Q: What is the target, and where does the binder sit?

A: It is a BrnT family toxin from Cyanophyceae, possibly just one domain. An antibody Fv is modelled against a site made of strands, loops and short helical stretches. All structures here are computed, and every effect on binding comes from calculation rather than experiment.

Q: Here is the target: MARSRFYLDRLKSTSNVHFPIEMKYQWDNNKATGNLRKHGIDFADAVSIFKDDLAITIFDERFEEERYVTIGIDALGRVLVVVYTVRGDEIRLISARKATRKEQQQYQEG

And the starting antibody, numbered sequentially along each chain: VH: EVQLVESGGGLVKPGGSLRLSCAASGFTFSSYSMSWVRQTPEKRLEWVATIRYDGSKTYFPDSVQGRFTISRDNAKNSLYLQMNSLRAEDTAVYYCARAKSKGTSSGWGSWGQGTTVTVSS VL: DIVMTQTPLSLSVTPGQPASISCKSSQSSLLEDKLATLNWYLQKPGQSPQLLIYLRRLRFSGVPDRFSGSGSGTDFTLKISRVEAEDVGVYYCLQQRPYIATFGGGTKVEIK

Folding the sequences together gives this model.
Amino acid sequence: MARSRFYLDRLKSTSNVHFPIEMKYQWDNNKATGNLRKHGIDFADAVSIFKDDLAITIFDERFEEERYVTIGIDALGRVLVVVYTVRGDEIRLISARKATRKEQQQYQEG
Amino acid sequence: EVQLVESGGGLVKPGGSLRLSCAASGFTFSSYSMSWVRQTPEKRLEWVATIRYDGSKTYFPDSVQGRFTISRDNAKNSLYLQMNSLRAEDTAVYYCARAKSKGTSSGWGSWGQGTTVTVSS
Amino acid sequence: DIVMTQTPLSLSVTPGQPASISCKSSQSSLLEDKLATLNWYLQKPGQSPQLLIYLRRLRFSGVPDRFSGSGSGTDFTLKISRVEAEDVGVYYCLQQRPYIATFGGGTKVEIK
Repeated sequence: MARSRFYLDRLKSTSNVHFPIEMKYQWDNNKATGNLRKHGIDFADAVSIFKDDLAITIFDERFEEERYVTIGIDALGRVLVVVYTVRGDEIRLISARKATRKEQQQYQEG
Repeated sequence: EVQLVESGGGLVKPGGSLRLSCAASGFTFSSYSMSWVRQTPEKRLEWVATIRYDGSKTYFPDSVQGRFTISRDNAKNSLYLQMNSLRAEDTAVYYCARAKSKGTSSGWGSWGQGTTVTVSS
Repeated sequence: DIVMTQTPLSLSVTPGQPASISCKSSQSSLLEDKLATLNWYLQKPGQSPQLLIYLRRLRFSGVPDRFSGSGSGTDFTLKISRVEAEDVGVYYCLQQRPYIATFGGGTKVEIK
């Protein structure tokens, strides 16, 4: 199974005993390739939305494995919708696409 | 039009049991996660229990874990809270609350009027 | 265990003036803090709590635009740009993670 992981600089803890904690990102490379073909969004670029303090995150219980949906702006200035799971301390991306007009309005209104 | 009506509250001695009910109407009950939230006499709000829309998962804070059971009957549009081994600190108004949106637990958008539980010697 | 600290405990506000309520969560891991949601509720006298703000900053249906939510990480703020008589009550913040929810202690808002 092919996997890619990235470490991003984290927000520094306010505790004097902590160093910056990196968030871990993971995905299936076949899904990443398919997502790039279908939606034009590279998962490696999409993870930058997790630095967006205005991002909206929803926990979706309807799938057998529960999923998160985050609407946020990436480092390229695109408003994306990213679907992922969390396993332990890792974010596993499932899909990433540009937000629809309605979703962009929801993001901008808040 | 969303209505949540709690019942079953009352006076009970420490160590006793009560079963609360919540009758739901005005929405597709089986599509929403449901919760119980209580308000103490000091006006503090405390989450008590959550049950997934299909009944497959239940969640509790440590303060009631092992003493309380949450269940639902989607055919009857009803939510239940079984409270055992009651303590004085369980004295509160108990609210039935519905998740804001289908398939998520990211807030409670609808609340009942509450039913009062008093645990006293 | 997450602790939610709300300040101030009470506010007395002249009608038409702004109000600001702070909610701080105890620190957790970076991932847990990022995934947690923050909601704001108002309990008017004699009523059940009602949702004002969800997902940190989105106004619930029917909530006037004088209410706004902001913040991230562990520090959150509810602002009322112009307090009206109907805004009297107790305001609660709620941090919600999957399967865990913790309320702040409440802030009572009164009209001077």

This is our first reference. Light-chain R59 grazes target E109, while light-chain Y99 packs against target F59 and E66 and hydrogen-bonds to E66. Would R59K with Y99D be worth keeping?

A: No, predicted binding falls sharply, and no reliable pose emerges. Aspartate removes a ring and could put negative charge near target E66, but the two swaps cannot be judged separately.

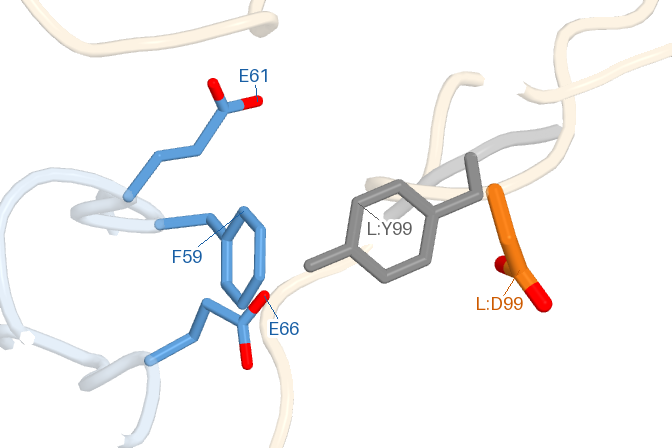
Light-chain Y99D, overlaid on the reference pose near target F59, E61 and E66, with the old side chain gray, the new one orange and target residues blue. These views use one predicted model apiece and draw its polar contacts as dashes; only those that persist from model to model count as bonds in the text.

Q: Light-chain R57 hydrogen-bonds to the backbone of target L54 and Y107 and packs against L54, I56 and G110. Does R57F improve binding?

A: No, predicted binding declines. Phenylalanine keeps the packing but cannot make those hydrogen bonds. Their loss probably outweighs a new bond from light-chain R56 to the backbone of target D53.

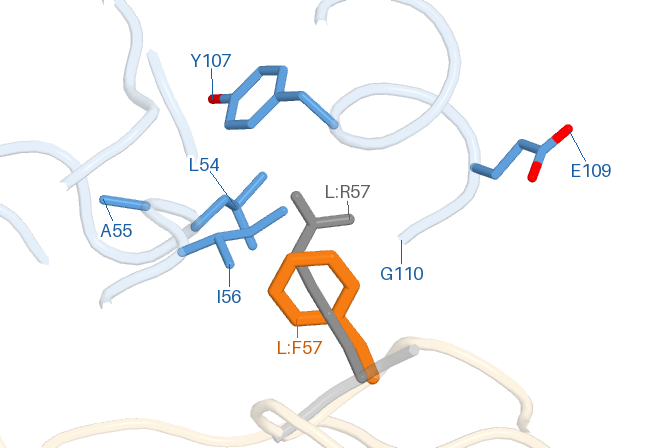
Light-chain R57F beside target L54, I56, Y107 and G110.

Q: Light-chain L31 rests against target D89 and I91. My colleague thinks L31Q with light-chain R59Y binds more poorly than the reference. Is that so?

A: Yes, far more poorly in the prediction, with no dependable pose. Polar glutamine may suit target I91 less than leucine does, though R59Y could also be responsible.

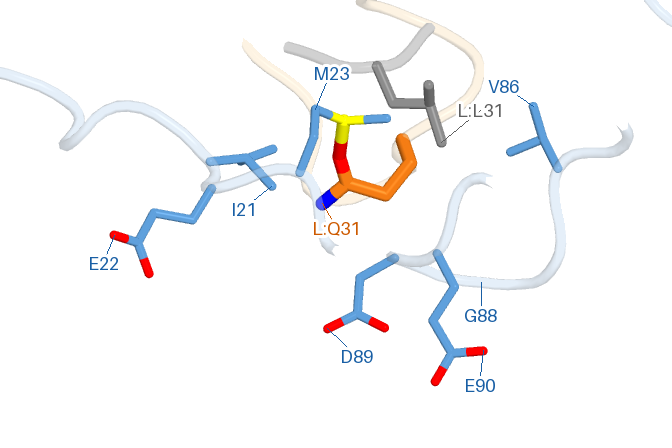
Light-chain L31Q near target M23, V86 and D89.

Q: Light-chain L35 packs against target Y68, Y84 and V86. Is L35V worth adopting?

A: No, modelled binding weakens. Valine reaches only Y68, although light-chain L31 picks up V86. The shorter side chain apparently underfills this hydrophobic patch.

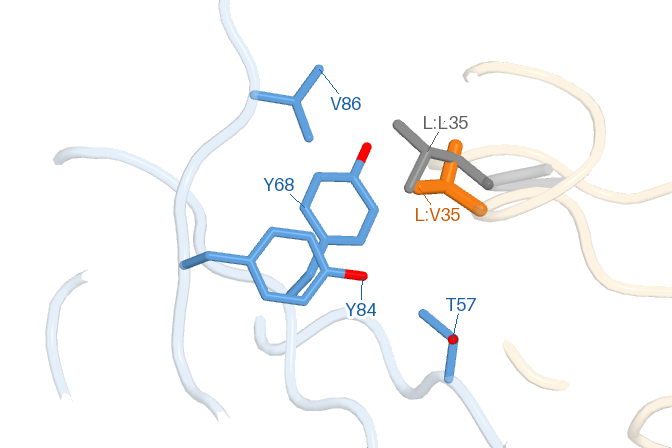
Light-chain L35V facing target Y68, Y84 and V86.

Q: Light-chain Y54, in the framework, only brushes target Q106. Does Y54I bind better than the reference?

A: No, computed binding drops. Isoleucine makes no lasting target contact, but losing so light a touch hardly explains the result.

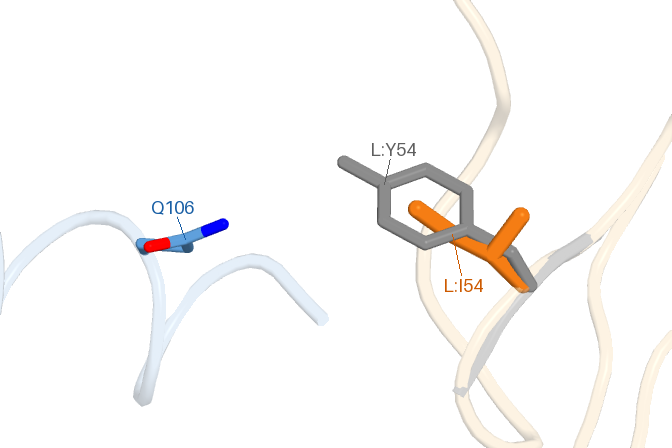
Light-chain Y54I near target Q106.

Q: Light-chain K34 lies against target M23 and hydrogen-bonds to the backbone of F50. Is my colleague right that K34S weakens binding?

A: No, predicted binding is comparable. Serine just skims target I21 and M23, and light-chain L30 and L35 lose some packing. New contacts, heavy-chain T104 with target I58 and light-chain L31 with target V86, may compensate. The reference keeps lysine.

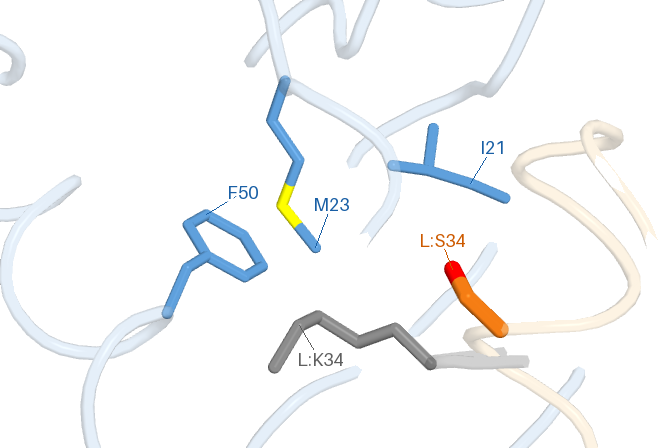
Light-chain K34S with target I21, M23 and F50.

Q: Heavy-chain S33 hydrogen-bonds to target E61. Would S33Y be worth keeping?

A: No, expected binding falls steeply. Tyrosine packs against E61 without that bond. Heavy-chain R52 also loses its bond to the E61 backbone, though heavy-chain S105 gains a backbone bond to E61. A bulky ring probably disrupts the polar arrangement around this glutamate.

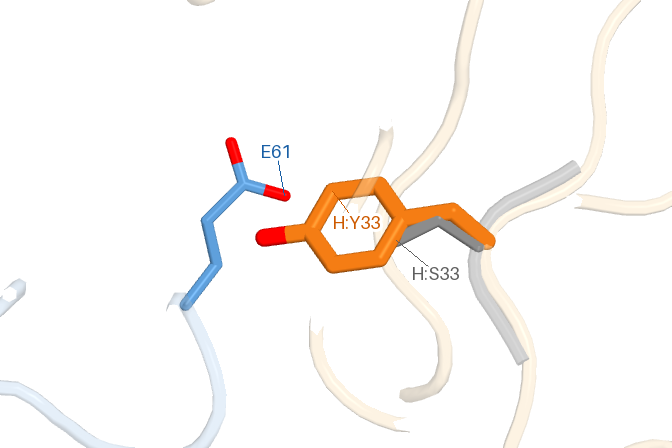
Heavy-chain S33Y beside target E61.

Q: Heavy-chain S105 scarcely meets target F59, which light-chain Y99 contacts along with E66. Does S105I with Y99A improve binding?

A: No, predicted binding declines. Isoleucine packs against target F59 and E61, and heavy-chain Y59 bonds to E66, but alanine makes no steady contact. Light-chain L30 and K34 also leave target M23. Losing the tyrosine may outweigh the gains, though neither swap is isolated.

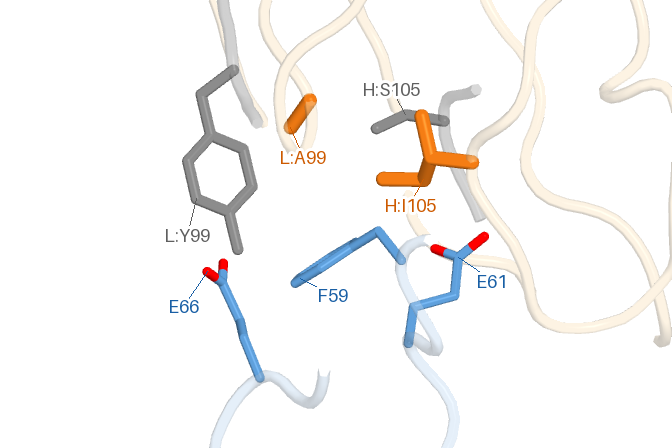
Heavy-chain S105I and light-chain Y99A around target F59, E61 and E66.

Q: Light-chain D33 has no steady target contact, and light-chain P98 packs against target F59 and Y68. My colleague expects D33W with P98Y to bind more poorly. Does it?

A: No, it is predicted to bind more strongly and becomes the reference. Y98 packs against target F59 and E66, while W33 makes no steady contact. Heavy-chain R52 gains contacts with target R62, and heavy-chain K57 trades its salt bridge to target E66 for a bond to the E64 backbone. Light-chain Y99 loses its E66 bond. The added ring beside target F59 may help, but the credit belongs to the pair.

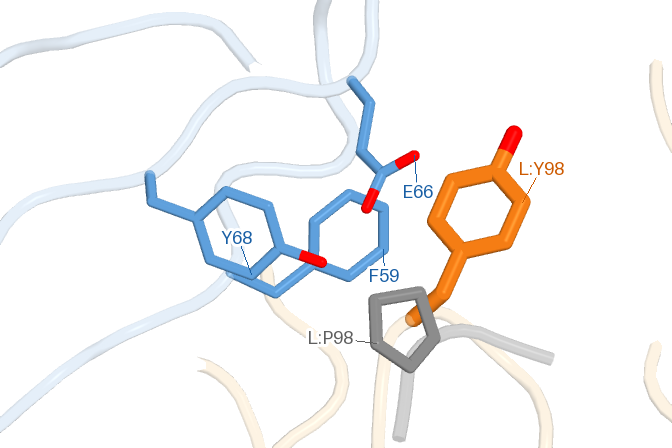
Light-chain P98Y with target F59, E66 and Y68.

Q: In this reference, light-chain L58 packs against target I56 and Q106. Is L58F worth adopting?

A: Yes, predicted binding improves, and this variant becomes the reference. Phenylalanine covers target I56, E109 and G110. Light-chain R56 gains bonds to the backbone of target D53 and A55, while light-chain L55, R57 and Y99 shed some packing. The broader ring seems to fit better between the strand and the target's C-terminal end.

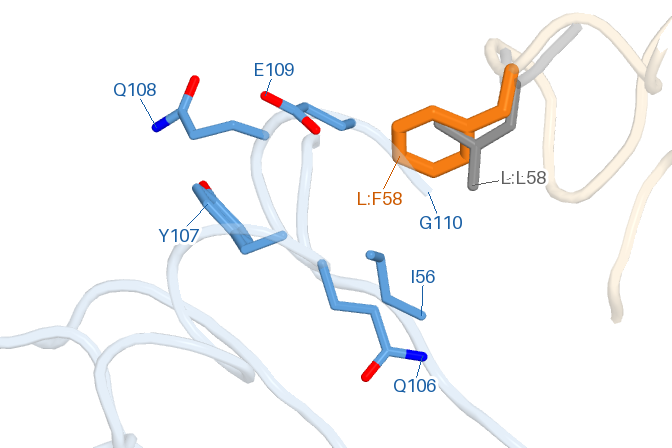
Light-chain L58F near target I56, Q106, E109 and G110, with the earlier binder overlaid on the variant's pose.

Q: Light-chain Y99 now packs against target F59 and hydrogen-bonds to E61. Does Y99W improve on the reference?

A: No, modelled binding is much weaker. Tryptophan still bonds to E61 but loses the F59 packing, and heavy-chain T104 loses its bond to that residue's backbone. The larger ring probably fits poorly here.

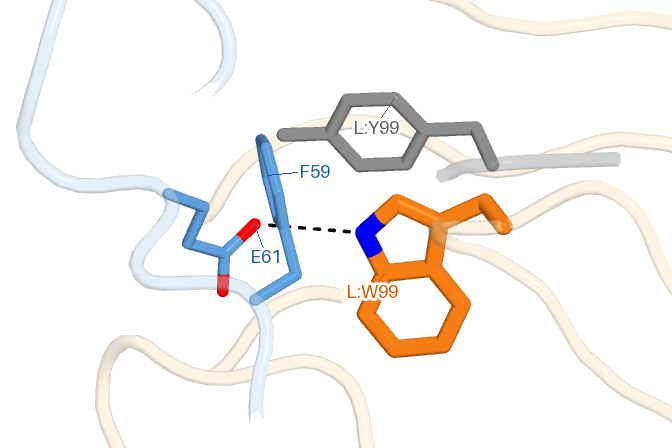
Light-chain Y99W beside target F59 and E61.

Q: Light-chain S28 makes only glancing contact with target I21. Is my colleague right that S28N binds more poorly?

A: No, computed binding is on a par. Asparagine has no stable target contact, and light-chain K34 slips off target M23. This peripheral position seems to contribute little, and serine stays.

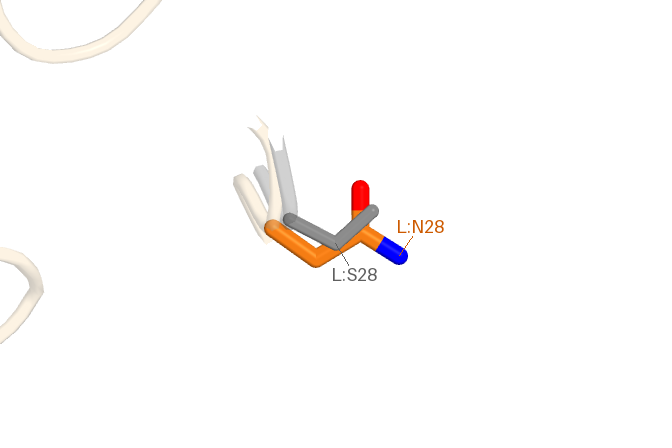
Light-chain S28N, with no target residue close enough to draw.

Q: Light-chain R57 still bonds to the backbone of target L54 and Y107 and packs against L54. Would R57L be worth keeping?

A: No, predicted binding drops sharply. Leucine touches only target G110. Nearby light-chain residues gain some contacts, but heavy-chain K57 loses a salt bridge to target E64, and heavy-chain T104 a backbone bond to target E61. As with phenylalanine, the missing arginine hydrogen bonds are the likely cause.

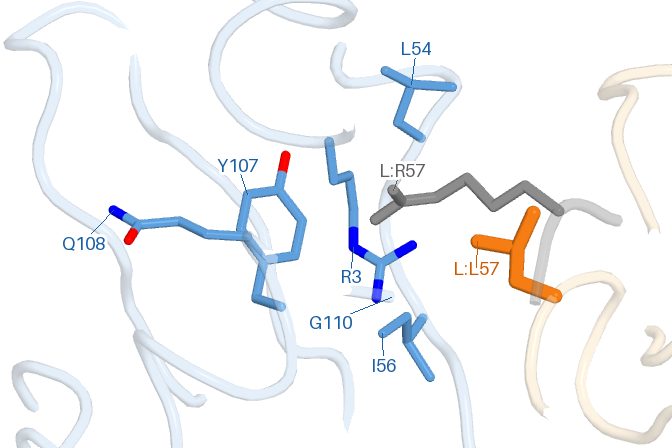
Light-chain R57L among target L54, I56, Y107 and G110.

Q: Light-chain L31 contacts target M23, D89 and I91, and light-chain F58 covers target I56, E109 and G110. Does L31F with F58L improve binding?

A: No, expected binding declines. F31 trades target D89 for F50, L58 misses target E109, and light-chain L30 leaves target M23. Undoing the helpful L58F could account for the decline, so the effect of L31F remains uncertain.

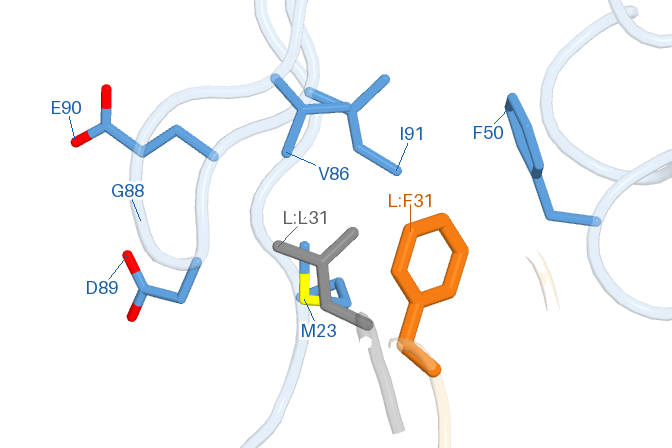
Light-chain L31F near target M23, F50, D89 and I91.

Q: Light-chain Y99 touches target F59 and E61. My colleague thinks Y99R binds more poorly than the reference. Is that true?

A: Yes, the prediction is far worse. Despite the nearby glutamates, arginine finds no steady partner. Heavy-chain K57 loses its salt bridge to target E64, and heavy-chain T104 its bond to the target F59 backbone. Positive charge apparently cannot replace tyrosine's fit.

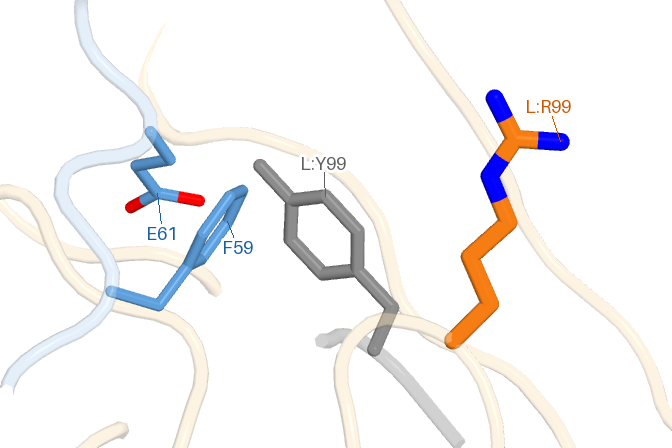
Light-chain Y99R near target F59 and E61.

Q: Which design comes out best overall?

A: The one carrying light-chain D33W, L58F and P98Y. It has a confidently modelled interface and is predicted to bind far better than the start.

Its sequence is: VH: EVQLVESGGGLVKPGGSLRLSCAASGFTFSSYSMSWVRQTPEKRLEWVATIRYDGSKTYFPDSVQGRFTISRDNAKNSLYLQMNSLRAEDTAVYYCARAKSKGTSSGWGSWGQGTTVTVSS VL: DIVMTQTPLSLSVTPGQPASISCKSSQSSLLEWKLATLNWYLQKPGQSPQLLIYLRRFRFSGVPDRFSGSGSGTDFTLKISRVEAEDVGVYYCLQQRYYIATFGGGTKVEIK

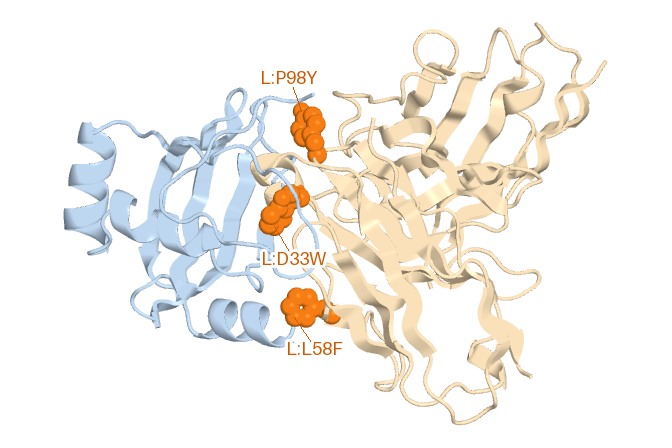
The final complex, with the target pale blue, the binder pale orange and side chains that differ from the start as orange spheres.

Q: What does this target want from a binder?

A: The predictions favor hydrogen bonds to its exposed backbone and acidic loop, with well-sized packing groups alongside. In the heavy chain, small polar S33 bonds to target E61, supported by R52, G103 and T104, while K57 pairs with target E64.

In the light chain, they favor arginine at 57 for the target's L54 and Y107 backbone, phenylalanine at 58 over target I56, and leucine at 35 against target Y68, Y84 and V86. Tyrosine at 99 suits target F59 and E61. Tyrosine at 98 looks useful too, though it is supported only together with W33.

Light-chain 28 and 34 each tolerate the one swap tried. The predictions argue against bulk at heavy-chain 33 and, in the light chain, against shortening L35, making 57 hydrophobic, or replacing Y54 or Y99.